# Reshaping a minibinder against a Kribbella sigma-70 region 4 protein

The starting design is a 93-residue helical minibinder that sits against an RNA polymerase sigma-70 region 4 domain-containing protein from Kribbella. All structures and binding outcomes here are computed, and none is measured experimentally.

Target, possibly one domain of the protein: MSYDRALVEHLLPTLWDPGAVYGVPVPTAPPADMPKGSTNKKEGNVLFAHLADIRAGWFETDLTDNERRALLLRFGLDWTESEIATNQGTSQSRISVRLYTGVGKIVAQLNGGEFVEDAA

Starting design: DRRADRRRLERLRREFLNAKGRRDLIALFFELIFVLVRLLRRRVRHHGRREKRRPFAEQFVKTFEPIERAESPEDIRKAILPFFEKIKKARRQ

The binder's second helix lays hydrophobic side chains against the target's L15, W16, W58, F59 and L72. Its third helix covers the target's L73, L77 and W79. Around them, binder arginines pair with the target's D17, D78 and E83. Substitutions are always in the binder, and each mutant is made from the current lead, initially the starting design.

## 1. I26A + F64M

Binder I26 grazes the target's D65, while F64 rests against its D65 and R69. Should I expect I26A + F64M to leave binding intact, or change it?

Change it, much for the worse, in the prediction. The mutant finds no reliable placement. Flexible methionine may replace the flat ring poorly, though the alanine could also be responsible.

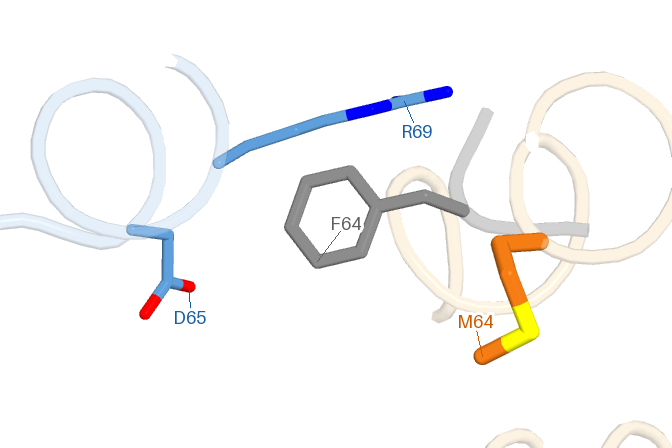
F64M beside target D65 and R69, with the old side chain gray, the new one orange and target residues blue. Each close-up shows one of several predicted models, with close polar atoms joined by dashes; the description keeps to bonds found in a majority of the models.

## 2. R38L + E68W

Binder R38 lies against the target's W16, and E68 forms a salt bridge with its R69. What's the binding outcome of R38L + E68W?

A large predicted reduction, with no dependable binding arrangement. Tryptophan cannot keep the salt bridge, which is one plausible cause.

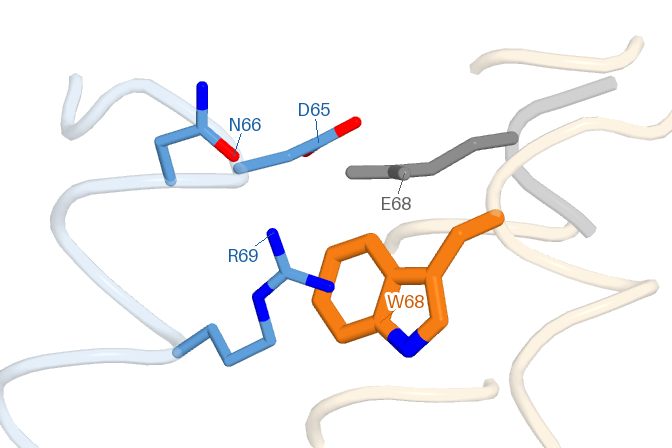
E68W laid onto the earlier design's pose, near target D65, N66 and R69.

## 3. F30W + E58R

Binder F30 meets the target's D65, R68 and R69, while E58 only brushes its W79. How does F30W + E58R fare against the current lead?

It is predicted to fare far worse, and its position on the target is uncertain. A ring grows and a charge reverses together, so this mutant alone cannot assign blame.

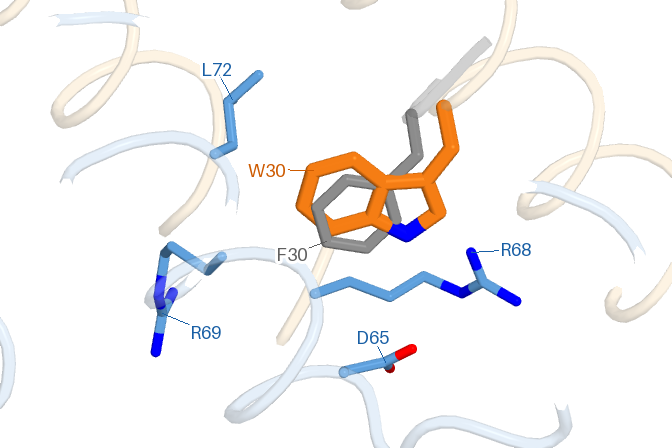
F30W with target D65, R68, R69 and L72.

## 4. R41G + E68D

Binder R41 touches the target's W16, forms salt bridges with D17 and D78, and hydrogen-bonds to the G76 backbone. Binder E68 pairs with target R69. Will R41G + E68D preserve binding, or alter it?

Alter it, with a steep predicted decline and no trustworthy placement. Aspartate keeps the negative charge, whereas glycine removes a whole side chain and tends to destabilize helices, making it the likelier culprit.

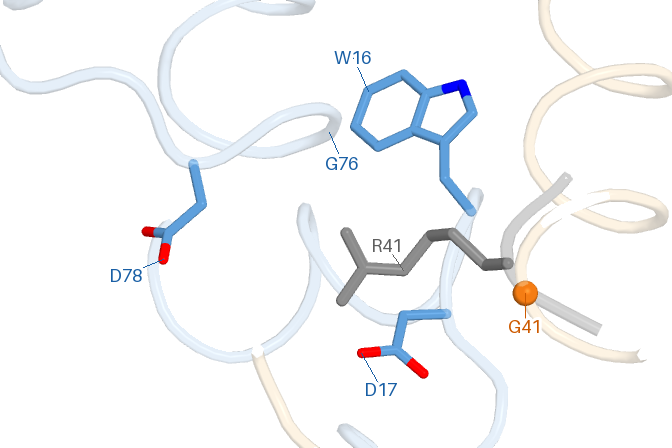
R41G with target W16, D17, G76 and D78.

## 5. E58R + V61F

Binder E58 skims the target's W79, and V61 sits against its L73. What does E58R + V61F do to binding?

It sharply reduces predicted binding, leaving the complex ill defined. Phenylalanine may crowd a space suited to valine, but E58R is now shared by two poor mutants and is also suspect.

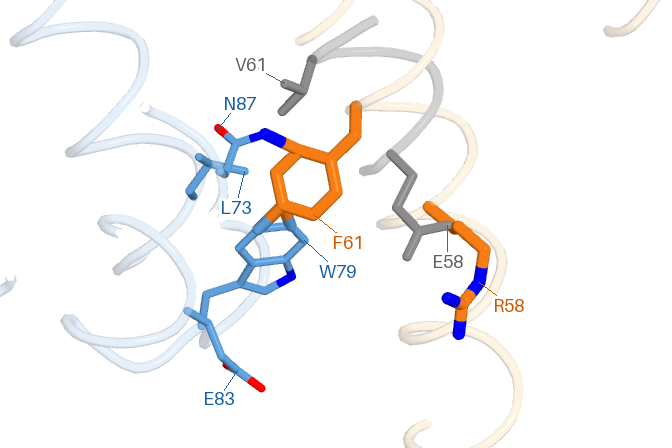
V61F and E58R with target L73, W79, E83 and N87.

## 6. I33R + F64M

Binder I33 contacts the target's L72, and F64 its D65 and R69. How does I33R + F64M compare with the current lead?

It fares far worse in the model, with no convincing fit. A charge against leucine and near the target's arginines is probably costly, although F64M may contribute.

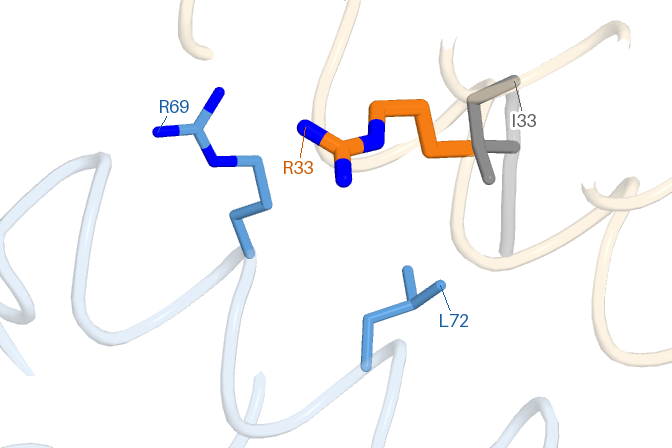
I33R laid onto the earlier design's pose, near target R69 and L72.

## 7. F56I + F60L

Binder F56 leans on the target's L77, while F60 spans its R69, L72 and L73. Should I expect binding to hold or shift with F56I + F60L?

Expect a large shift for the worse, with no settled placement. Both replacements remain hydrophobic but are smaller, suggesting that size or ring shape matters at one or both positions.

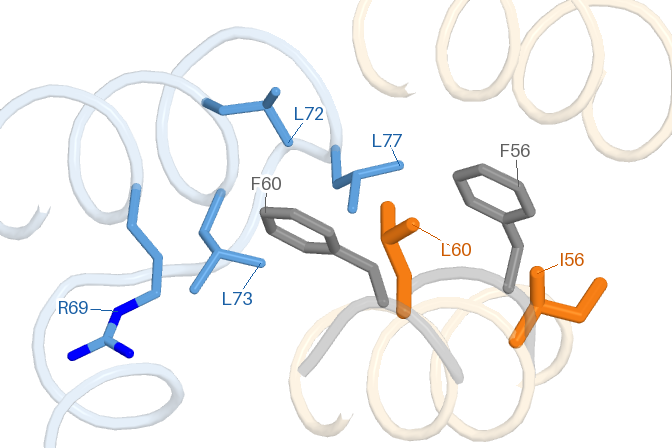
F60L and F56I with target R69, L72, L73 and L77.

## 8. I33L + R50Y

Binder I33 touches the target's L72. Binder R50 lies along target D78, hydrogen-bonds to its backbone and forms a salt bridge with E83. What's the outcome of I33L + R50Y?

A reduction in predicted binding. Binder L33 still reaches target L72, but Y50 only grazes L77 and D78. Binder R41 and R53 also lose their salt bridges to target D78, and F60 leaves R69. Tyrosine probably unsettles the network around this acidic patch.

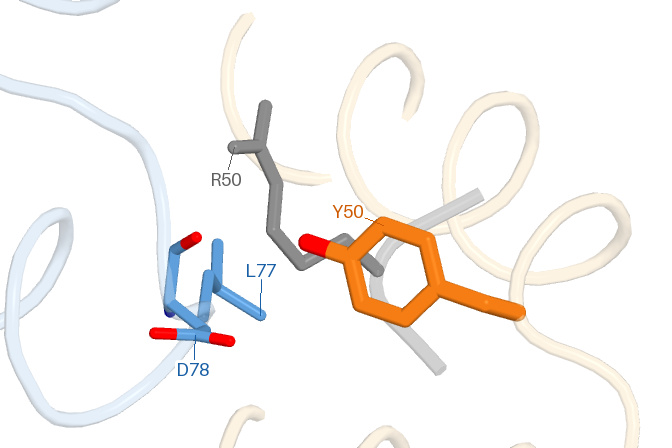
R50Y near target L77 and D78, with the old binder laid onto the new pose.

## 9. R50A + E58R

Binder R50 engages the target's D78 and E83, while E58 lies at the edge of its W79. How does R50A + E58R fare?

It is predicted to fare far worse, without a clear binding position. Alanine can make none of arginine's side-chain bonds, though the recurring E58R clouds that explanation.

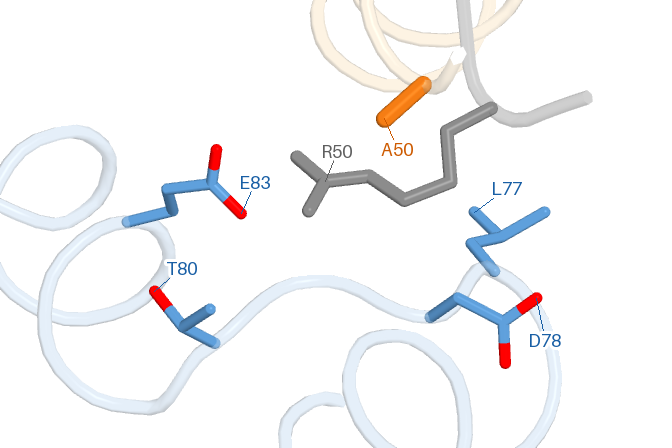
R50A with target L77, D78, T80 and E83.

## 10. E31R + R38L

Binder E31 rests on the target's F59, and R38 on its W16. Does E31R + R38L leave binding intact, or change it?

The prediction is a change for the worse. Both new side chains keep those partners, although binder F30 loses target D65. The contacts explain little, but a positive charge at position 31 may be unwelcome near the target's R55.

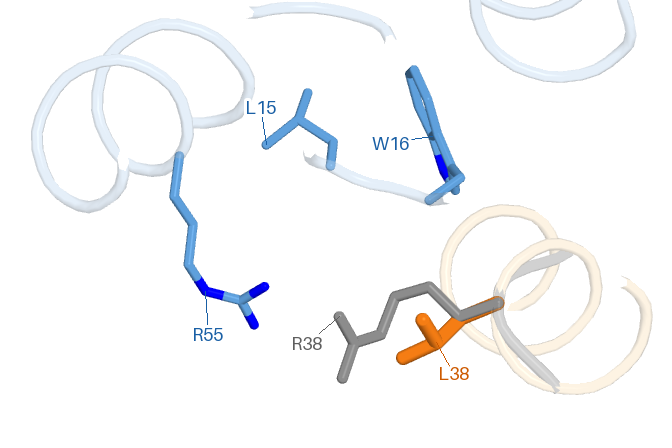
R38L with target L15, W16 and R55.

## 11. F30N + R53Y

Binder F30 contacts the target's D65, R68 and R69. Binder R53 touches target L77 and pairs with D78. What follows from F30N + R53Y?

A large drop in predicted binding, with no credible arrangement. The mutant gives up both an aromatic surface at position 30 and a charge facing the acidic patch, and either loss could matter.

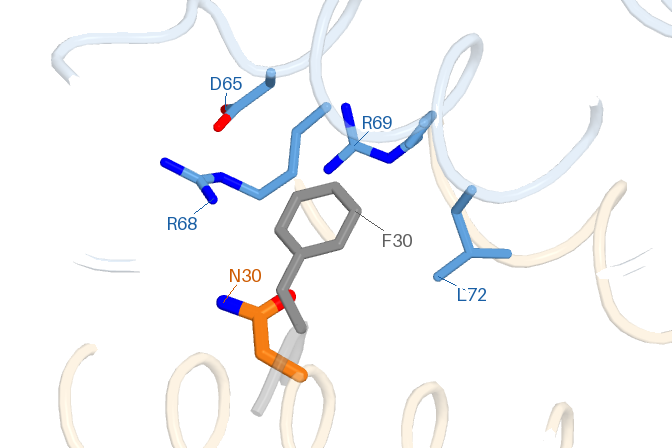
F30N with target D65, R68, R69 and L72.

## 12. F30I + E31K

Binder F30 lies against the target's D65, R68 and R69, with E31 against its F59. How does F30I + E31K measure up to the current lead?

It fares far worse in the prediction and cannot be placed reliably. Isoleucine lacks a flat face for the target's arginines, and lysine repeats the charge reversal of mutant 10. Both may hurt.

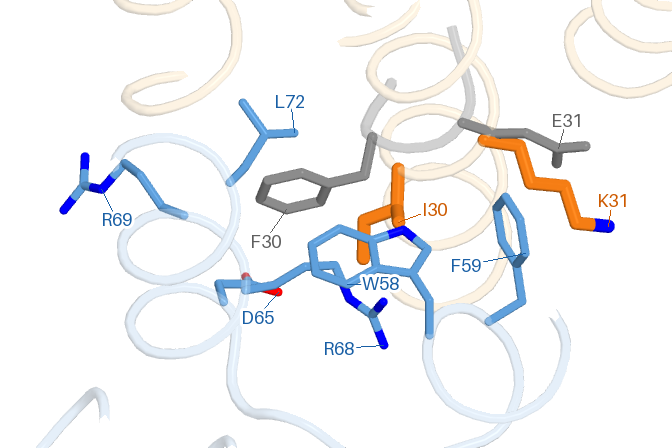
F30I and E31K laid onto the earlier design's pose, near target W58, F59, D65, R68, R69 and L72.

## 13. F30W + E68D

Binder F30 touches the target's D65, R68 and R69, and E68 pairs with that same R69. Should I expect F30W + E68D to leave binding intact, or change it?

Change it, much for the better, according to the model. This becomes the current lead.

Binder W30 keeps target R68 and R69, leaves D65 and adds W58 and L72. Binder D68 retains its salt bridge despite lying near the like-charged target D65. Elsewhere, binder V61 gains target W79, F64 trades D65 for L73, and F34 loses W16 and W58.

The larger ring plausibly fills the site better, but neither substitution is tested alone. Both appear in earlier poor mutants, which points toward their partners there, E58R and R41G.

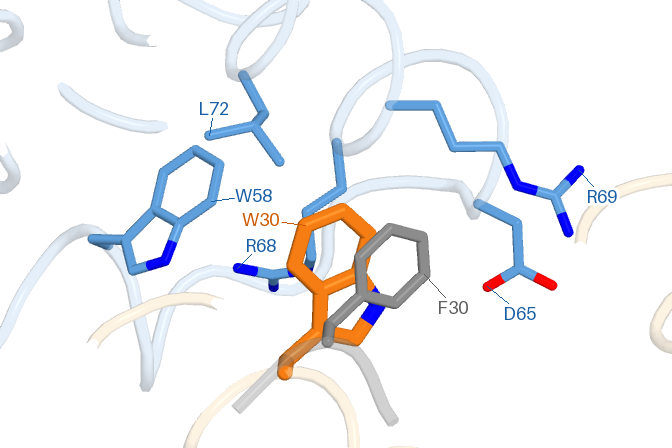
F30W with target W58, D65, R68, R69 and L72.

## 14. R38T + R41N

In the new lead, binder R38 touches the target's W16 and hydrogen-bonds to the L15 backbone. Binder R41 bonds with target D17, D78 and the G76 backbone. What's the binding outcome of R38T + R41N?

No meaningful predicted shift, so the current lead stays. Binder T38 just skims target L15 and W16, but N41 hydrogen-bonds to the W16 backbone and binder R53 picks up the G76 backbone. These bonds may compensate, so R41's salt bridges appear dispensable in this setting.

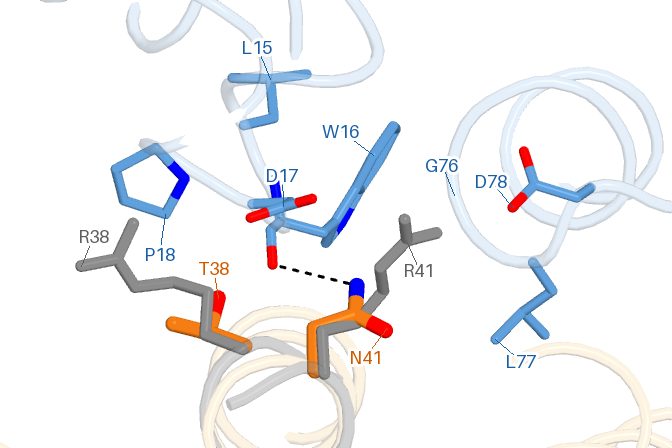
R41N and R38T with target L15, W16, D17, P18, G76, L77 and D78.

## 15. W30Y + F34Q

Binder W30 contacts the target's W58, R68, R69 and L72, while F34 meets its L15, R55 and F59. How does W30Y + F34Q fare against the current lead?

It is predicted to fare better and becomes the current lead, with D68 retained.

Binder Y30 keeps target R68 and L72. Binder Q34 lies against target L15, W16 and F59 and hydrogen-bonds to the L15 backbone. Binder E31 gains a salt bridge with target R55, and R38 bonds to the T14 backbone. However, binder R11 now nears the like-charged target R55, and F56 leaves L77.

The added polar bonds may outweigh the lost ring contacts, though the credit belongs to the pair.

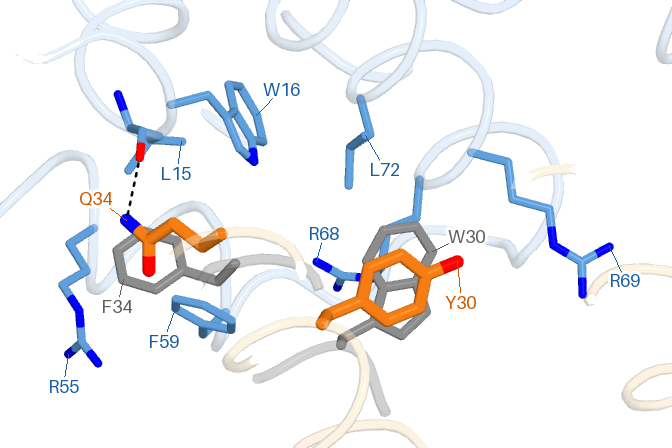
W30Y and F34Q with target L15, W16, R55, F59, R68, R69 and L72.

## 16. R50K + R53K

Binder R50 bonds to the target's E83 and D78 backbone, and R53 forms a salt bridge with D78. Will R50K + R53K keep binding as it is, or change it?

Change it, with a large predicted loss and no dependable placement. The lead stays. Lysine preserves charge, so arginine's reach and broad hydrogen-bonding group probably matter at one or both positions.

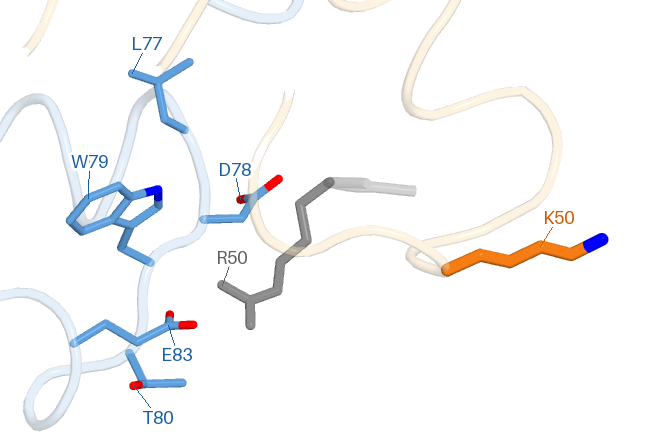
R50K laid onto the earlier design's pose, near target L77, D78, W79, T80 and E83.

## What does this target want from a binder?

The best design is mutant 15, carrying F30Y + F34Q + E68D relative to the start. It is predicted to bind far better, with a confidently modelled interface.

Final design: DRRADRRRLERLRREFLNAKGRRDLIALFYELIQVLVRLLRRRVRHHGRREKRRPFAEQFVKTFEPIDRAESPEDIRKAILPFFEKIKKARRQ

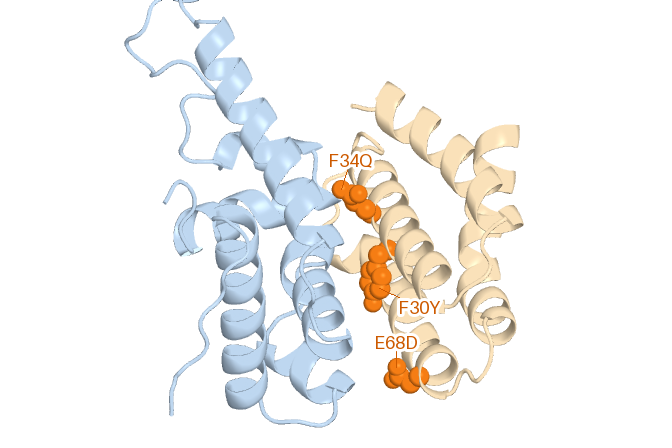
The final complex, with the target pale blue, the binder pale orange and side chains that differ from the start as orange spheres.

The predictions favor an aromatic at binder position 30, against the target's R68 and L72, and glutamine at 34 alongside Y30, bonding to the target's L15 backbone. They favor keeping binder I33, F60, V61 and F64 as the hydrophobic cover over the target's R69, L72 and L73.

Around that core, they favor arginines at binder 50 and 53 facing target D78 and E83, and acids at binder 31 and 68 facing target R55 and R69. Binder positions 38 and 41 tolerate smaller polar residues in the improved design.

Because every mutant pairs substitutions, the cautions are inferences. The predictions argue against positive charge at binder 31, 33 or 58, glycine at 41, nonaromatic residues at 30, trimming the third helix's phenylalanines, and treating lysine as a stand-in for the arginines at the acidic patch.